Mutating a nanobody against pheromone-binding protein Gp-9-like

The target is pheromone-binding protein Gp-9-like isoform X1, from Wasmannia auropunctata.

Target sequence: MSKTDVQICFNKTNVNLTDLMMMDQLVNDEVQTASINNSALKVSCLFACLLQKKGLMVGTNINVERMKEEMDNKSHLNTKDIAVRNNILDICIDRVKSKTNECDVILKLVLCVIAETKRYHKSIIR

Starting nanobody, numbered sequentially along the chain: QVQLVESGGGVVQPGRSLRLSCAASGSDVYILIMGWYRQAPGKQRELVASIVTHNGSTNYADSVKGRFTISRDNSKNTMYLQMNSLKPEDTAVYYCYAFVVNLGYVGPGGISSYWGQGTQVTVSS

Predicted starting complex, target first:
């Protein structure tokens, strides 16, 4: 993926620092506001564009097996943690099979992964 | 993989100027946005200024608009914050911040955030 590809995606989506910070907080925090929907959609469009430039997404279809491989490249996770992550991805990919645009697919995927990750962590705390 | 190093902080009298620098280093990266945040004692961190690297578009907090200027030297991956007409209210730790795309690593999401260690700015008479 080239610097030009990144510039195209960034310019196309008009993502700003506030949008990126709100998405970062959503992933690491539990803040839920009406503004998350706007910023989350813009950032999701950026992610969709980047995935398409990488060849991991064609139209609205995500190559989930290639996505898992890409995530493993820097991973030192144990077999159990990899299995949990892959299961959440499989569940969430199945839920976002849709004719809608690629931005909405990615937004729904991100929201699903956050929710399922919280559900898993809650189940092991009891 | 990306390091942000701030410099230029210090102690100055009201009405004086300071120039902060943030040098970004790393290979196979593209910096999408750079910015400055500040945090005063007992207060929440706030955005001061940001710059979009591909078109130079800037954004400023209302409290610094007209006094501070953010700029970037593309040839050195260095960002500057020129702080003029400093007030006691500007006293804070100033953090460099960046969102970066790793060009050599093809992973999902592929965007990472980085923070500098911070540099103290103190404005007092």
């Amino acid at each position: 993926m080239s610097k030009t590809d990144v510039q195209i995606c960034f310019n196309k989506t008009n993502v700003n620092l506030t949008d990126l910070m709100m998405m970062d907080q959503l992933v690491n925090d539990e803040v839920q506001t009406a503004s998350i929907n706007n910023s989350a959609l813009k950032v999701s469009c950026l992610f969709a564009c980047l995935l398409q430039k990488k060849g991991l997404m064609v139209g609205t279809n995500i190559n989930v097996e290639r996505m898992k491989e890409e995530m493993d490249n820097k991973s030192h996770l144990n077999t159990k943690d990899i299995a949990v992550r892959n299961n959440i991805l499989d569940i969430c990919i199945d839920r976002v099979k849709s004719k809608t645009n690629e931005c909405d697919v990615i937004l729904k995927l991100v929201l699903c992964v956050i929710a399922e990750t919280k559900r898993y962590h809650k189940s092991i705390i009891r | 993989q990306v390091q942000l190093v701030e410099s230029g902080g210090g102690v100055v009298q009201p009405g004086r100027s300071l120039r902060l620098s943030c040098a970004a280093s790393g290979s196979d990266v593209y910096i999408l946005i750079m910015g400055w945040y500040r945090q005063a004692p007992g207060k929440q961190r706030e955005l001061v200024a940001s710059i979009v690297t591909h078109n130079g578009s800037t954004n400023y907090a209302d409290s610094v608009k007209g006094r501070f200027t953010i700029s970037r030297d593309n040839s050195k991956n260095t960002m500057y914050l020129q702080m003029n007409s400093l007030k006691p209210e500007d006293t804070a730790v100033y953090y460099c911040y960046a969102f970066v795309v790793n060009l050599g690593y093809v992973g999902p999401g592929g965007i990472s955030s980085y923070w500098g260690q911070g540099t103290q700015v103190t404005v007092s008479s």

Every structure and binding outcome here is predicted, and none is measured.

1. We begin with Y97R/L103E, both in the binder's CDR3, where Tyr97 rests on the target's Leu17 and Leu103 on its Lys3. Predicted binding is about the same, so the starting design remains our incumbent, the best so far. Arg97 forms a salt bridge with target Asp24, and Glu103 makes a backbone hydrogen bond to target Lys54. These polar links may only repay the lost packing, which includes that of binder Val101 on target Val6.

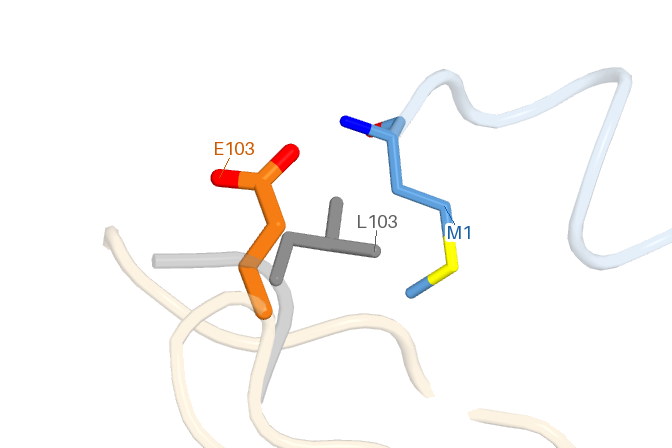
L103E near target Met1, with the old binder laid onto the new pose, the old side chain gray, the new one orange and the target blue. Dashes in these pictures mark polar contacts in a single prediction; some don't hold up in repeat predictions, and the text doesn't count them.

2. Next comes H54Q in CDR2, where the histidine lies against the target's Gln7, Phe10 and Asn11. The model sees no real difference, and the incumbent stays. Glutamine keeps the Gln7 contact and hydrogen-bonds to Asn11 but gives up Phe10, apparently an even trade.

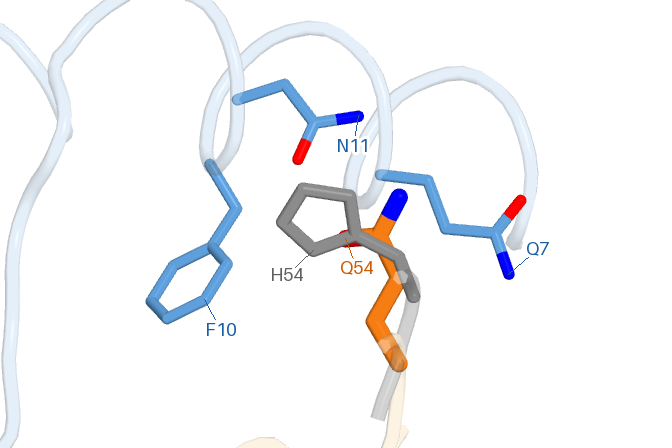
H54Q beside target Gln7, Phe10 and Asn11.

3. L32V/Y105V shrinks two binder side chains: Leu32 in CDR1, which touches target Phe10, and Tyr105 in CDR3, which touches target Lys74. The result is a predicted loss. The variant cannot be placed reliably, so we have no new contacts to read. Valine may be too short at either site, but we cannot say which mutation matters.

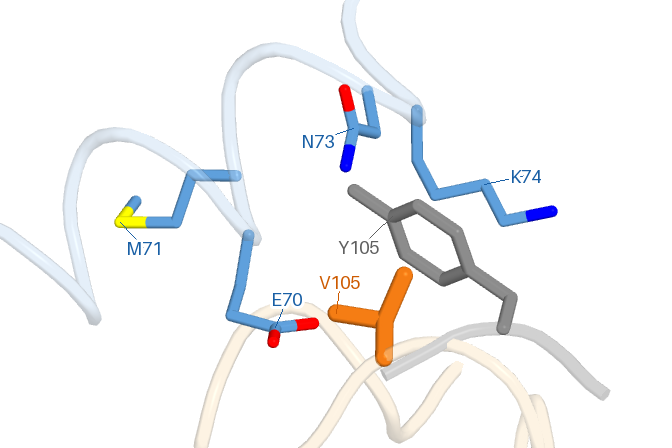
Y105V with target Glu70, Met71, Asn73 and Lys74.

4. G107N adds a side chain at a CDR3 glycine that has no stable contact with the target. Expected affinity is essentially unchanged, and we keep the glycine. Asparagine finds no lasting partner either, which probably explains the indifference.

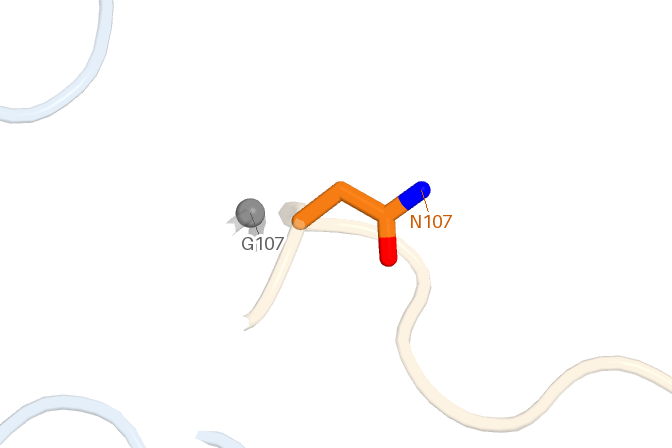
G107N, with the old binder laid onto the new pose and no target residue close enough to draw.

5. Now consider L32H/V106Y. Binder Leu32 sits on target Phe10, and Val106 in CDR3 leans on target Lys54. By the model, this variant is far less likely to bind, and no dependable pose emerges. A polar histidine may suit Phe10 poorly, or tyrosine may crowd the surface around Lys54.

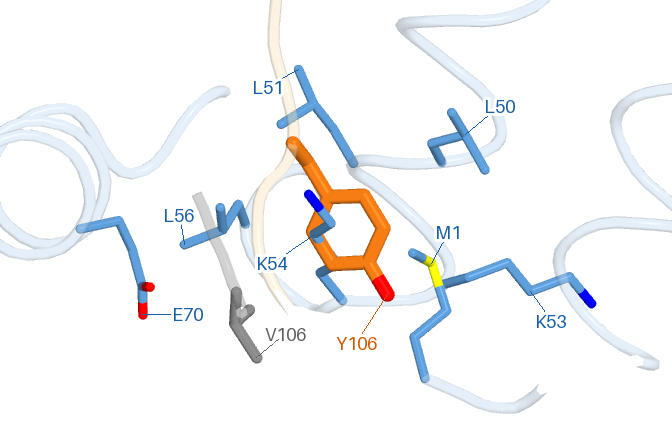
V106Y, with the variant laid onto the earlier pose, near target Leu50, Lys54, Leu56 and Glu70.

6. In I33L/S113N, the CDR1 isoleucine covers target Phe10, Leu17 and Leu20, while the CDR3 serine just grazes target Asp24. The prediction comes out level, and neither mutation is kept. Asn113 hydrogen-bonds to Asp24, but Leu33 retains only Leu17. The pose also shifts, and binder Tyr30 lets go of target Gln7, so gains and losses plausibly cancel.

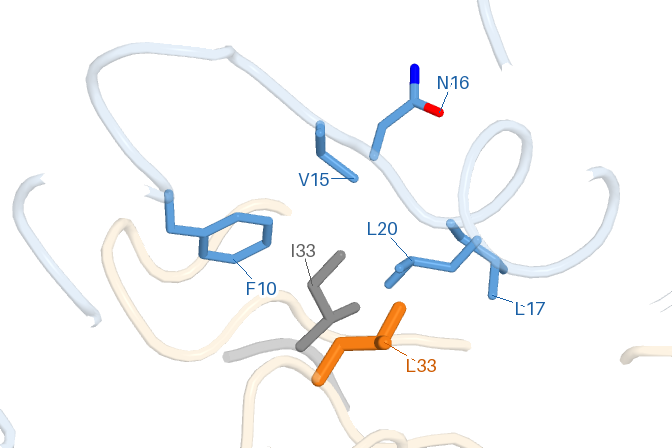
I33L among target Phe10, Leu17 and Leu20.

7. L103Y/P108L enlarges two CDR3 residues, Leu103 against target Lys3 and Pro108 against target Met67. The pair is expected to reduce affinity. Without a trustworthy pose, the reason stays open: tyrosine could be too bulky, or the loop could miss proline's stiffness.

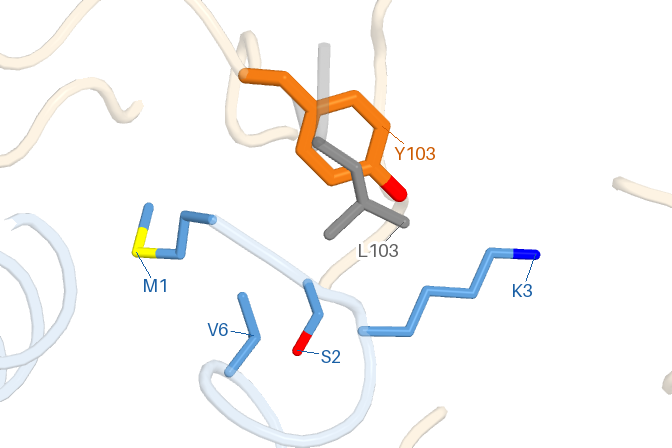
L103Y near target Met1, Ser2, Lys3 and Val6.

8. H54Q/F99Y revisits binder His54, on target Gln7, Phe10 and Asn11, and adds a hydroxyl to Phe99 in CDR3, which spans target Leu17, Leu20, Met21 and Asp24. This is a predicted gain and becomes the incumbent. Tyr99 keeps all that packing and hydrogen-bonds to Asp24, while Gln54 again bonds to Asn11. Since H54Q alone is neutral, F99Y is the likelier cause: its ring serves the hydrophobic patch while its hydroxyl reaches the acid at the edge.

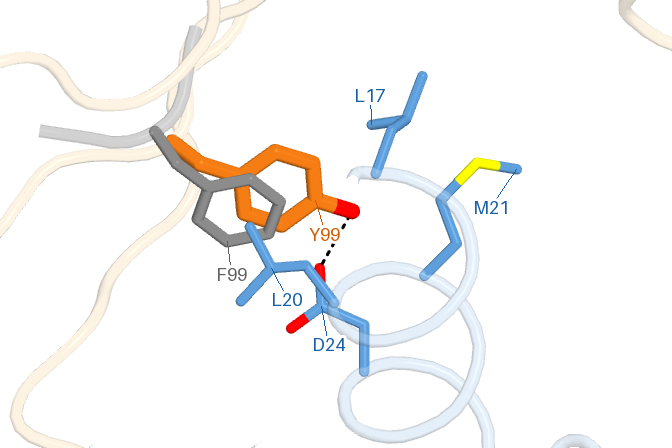
F99Y against target Leu17, Leu20, Met21 and Asp24.

9. Y99M/L103Q replaces that tyrosine, with its packing and its bond to target Asp24, along with the leucine on target Lys3. The predicted loss is large, and the binder's placement becomes uncertain. Methionine offers neither ring nor hydroxyl, a reasonable explanation, although the more polar Gln103 may contribute.

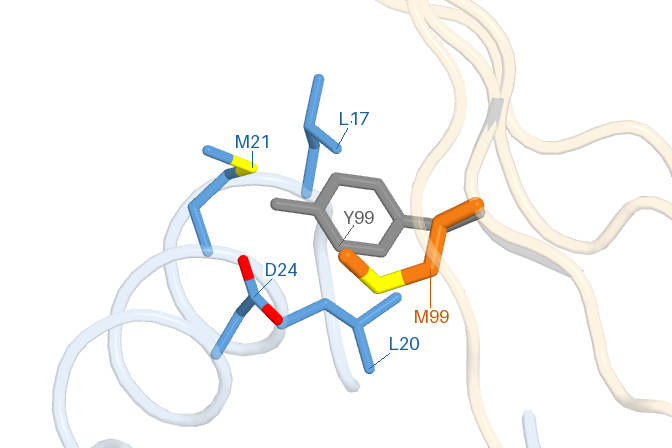
Y99M with target Leu17, Leu20, Met21 and Asp24.

10. Here is P108L alone. In the incumbent, this proline only brushes the target's Met67, Leu89 and Val110. The mutation is expected to enhance affinity, and we carry it forward. Leucine reaches target Leu109, Val110 and Val113, probably burying more hydrophobic surface. That casts suspicion on L103Y in trial 7, though the surrounding design differs.

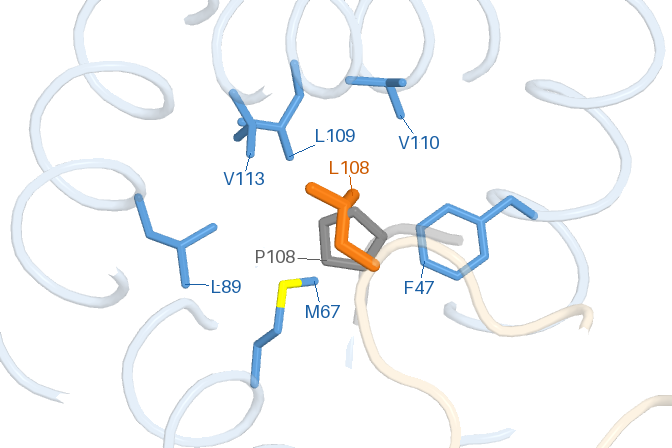
P108L among target Met67, Leu89, Leu109, Val110 and Val113.

11. Y97R/V101A changes binder Tyr97, now without a steady partner, and Val101, which sits on target Val6 and Leu50. The model makes this variant less likely to bind. Arg97 merely grazes target Asp24, Ala101 meets target Phe47, and the shifted pose takes binder Ile33 off target Phe10. As Y97R is part of a neutral pair in trial 1, trimming valine may be the trouble, but no trial isolates it.

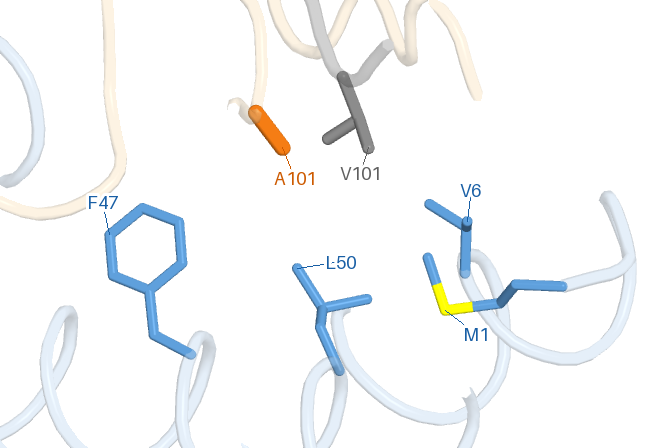
V101A with target Met1, Val6, Phe47 and Leu50.

12. G104D/L108P/G110L makes three changes in CDR3. Gly104 lightly touches target Lys54 and Glu70, Leu108 lies on target Leu109, Val110 and Val113, and Gly110 skims target Phe47. Together they give a predicted gain and a new incumbent. Asp104 forms a salt bridge with target Lys74, and binder Leu110 settles on target Phe47 and Leu50, while the restored Pro108 hardly reaches target Met71. The new charge pair and packing seem to outweigh what Leu108 supplied, though we cannot divide the credit.

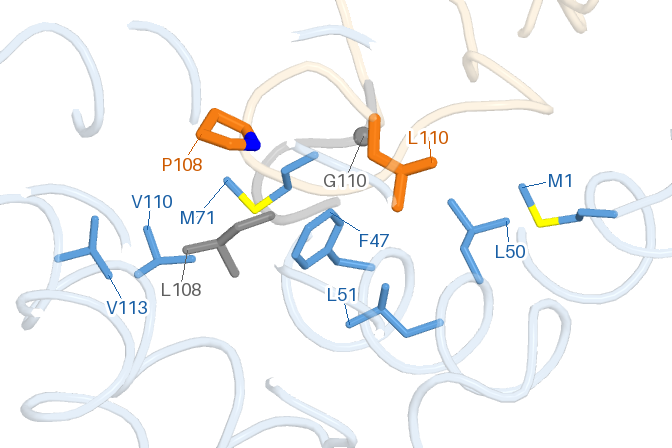
L108P and G110L with target Phe47, Leu50, Met71, Val110 and Val113.

13. With Y99R/L103V, we change the tyrosine that covers target Leu17, Leu20 and Met21 and bonds to Asp24, and shorten the leucine on target Lys3. Affinity is expected to fall. The binder adopts a different pose, with Arg99 scarcely touching Met21 and Val103 on target Val6 and Leu50. Arginine makes no salt bridge to Asp24, which suggests that an opposite charge is no substitute for a fitted ring, though Val103 may share the blame.

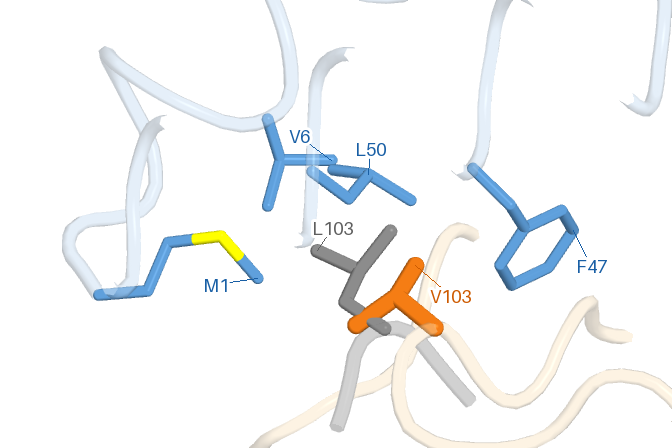
L103V, with the old binder laid onto the new pose, near target Val6, Phe47 and Leu50.

14. V106P/S112A stays in CDR3, where Val106 now contacts target Lys54, Leu56, Met67 and Glu70, and Ser112 has no regular partner. This variant is more likely to bind, by the model, and takes over as incumbent. Pro106 lies on target Leu56, Met67, Glu70 and Met71, while Ala112 remains unengaged. Nearby, binder Leu110 gains target Leu51, and binder Ser113 hydrogen-bonds to target Asp24. Proline may hold the loop in a useful shape, though alanine could also act indirectly.

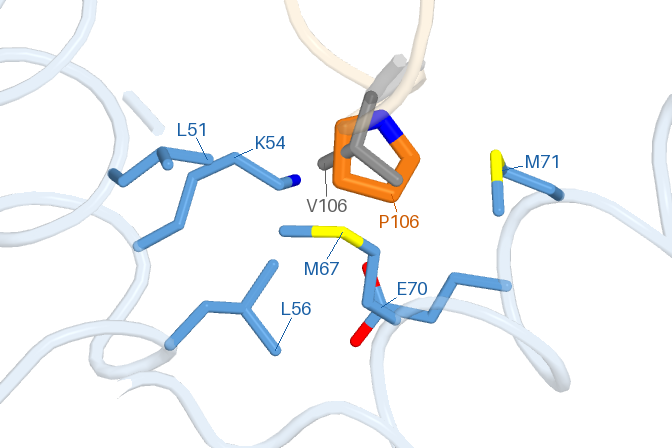
V106P among target Lys54, Leu56, Met67, Glu70 and Met71.

15. S57K/Y105D alters a CDR2 serine with no stable target contact and a CDR3 tyrosine lying on target Met71 and Lys74. We get a predicted gain, and both mutations are kept. Lys57 finds no steady partner, and Asp105 makes a backbone hydrogen bond to target Lys54. Binder Pro106 moves onto target Lys74 and Pro108 onto target Met71, while Asp104 loses its salt bridge. A more acidic loop may suit the nearby target lysines, but the contacts do not clearly explain the result.

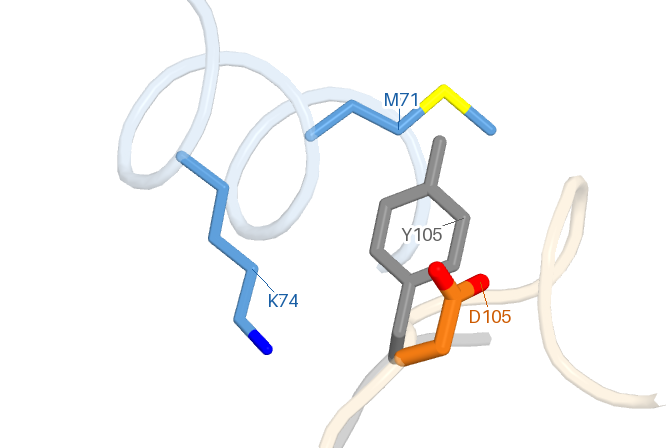
Y105D beside target Met71 and Lys74.

16. Take V52W/Q54E/L110P. In CDR2, Val52 touches target Phe10, and Gln54 touches target Gln7 and bonds to Asn11; in CDR3, Leu110 covers target Phe47, Leu50 and Leu51. The combination is expected to reduce affinity sharply. Trp52 still meets Phe10, Glu54 turns to a salt bridge with target Lys3, and Pro110 loses Leu51. Binder Tyr30 and Ile33 also lose Gln7 and Phe10, respectively. Perhaps tryptophan crowds CDR1, though any of the three mutations could be responsible.

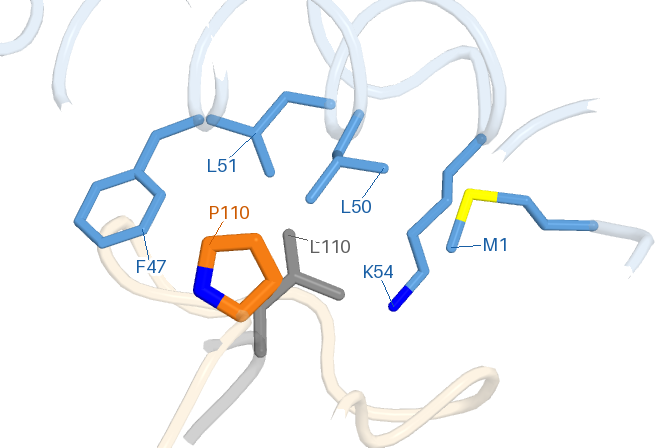
L110P with target Phe47, Leu50, Leu51 and Lys54.

17. L103W/L110V enlarges binder Leu103, which touches target Lys3 and has a backbone hydrogen bond to target Lys54, and shortens Leu110, on target Phe47, Leu50 and Leu51. A large predicted loss follows, so the incumbent stands. No reliable pose is available to show why. Tryptophan may not fit, or valine may fall short of the hydrophobic patch.

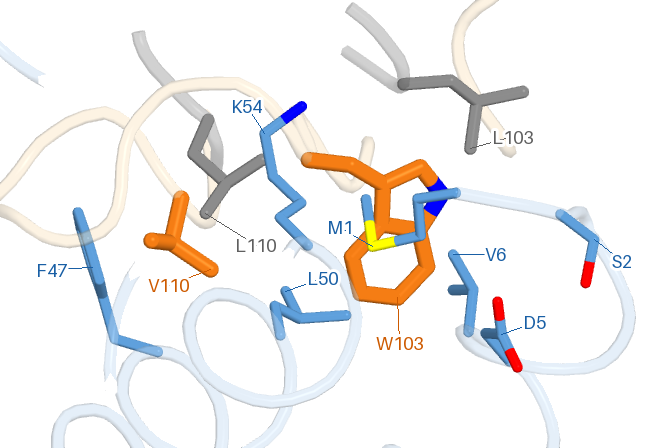
L103W/L110V, with the variant laid onto the earlier pose, near target Val6, Phe47, Leu50 and Lys54.

The best design is therefore the one from trial 15, carrying H54Q/S57K/F99Y/G104D/Y105D/V106P/G110L/S112A. By the model, it is far more likely to bind than the start, and its interface is predicted with confidence.

Final sequence: QVQLVESGGGVVQPGRSLRLSCAASGSDVYILIMGWYRQAPGKQRELVASIVTQNGKTNYADSVKGRFTISRDNSKNTMYLQMNSLKPEDTAVYYCYAYVVNLDDPGPGLIASYWGQGTQVTVSS

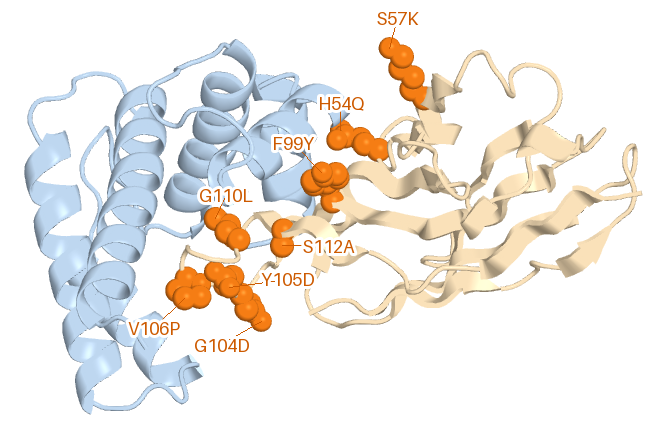
The whole final complex, with the target pale blue, the binder pale orange and the side chains that differ from the start as orange spheres.

So what does this target want? The predictions favor hydrophobic cover for its helices, with hydrogen bonds at the edges. Binder Tyr30 lies on target Lys3, Val6 and Gln7, and aliphatic side chains at binder positions 32, 33 and 52 gather around target Phe10. Position 99 does best with tyrosine, which covers target Leu17, Leu20 and Met21 while bonding to Asp24. Binder Val101, Leu110 and Ile111 share the patch around target Phe47 and Leu50.

Near the target's Lys54, Met71 and Lys74, the predictions favor a CDR3 with aspartates at 104 and 105 and proline at 106, although each arrives alongside other mutations. Binder position 54 accepts histidine or glutamine, and both leucine and proline at 108 appear in improved designs.

The predictions disfavor variants that remove the ring at 99, replace Leu32, shrink Val101 or Leu110, or put a large aromatic at 52 or 103, with the caution that all of these come from combined mutations. New salt bridges are no guarantee of a predicted gain, and polar contacts seem most useful when the hydrophobic packing stays intact.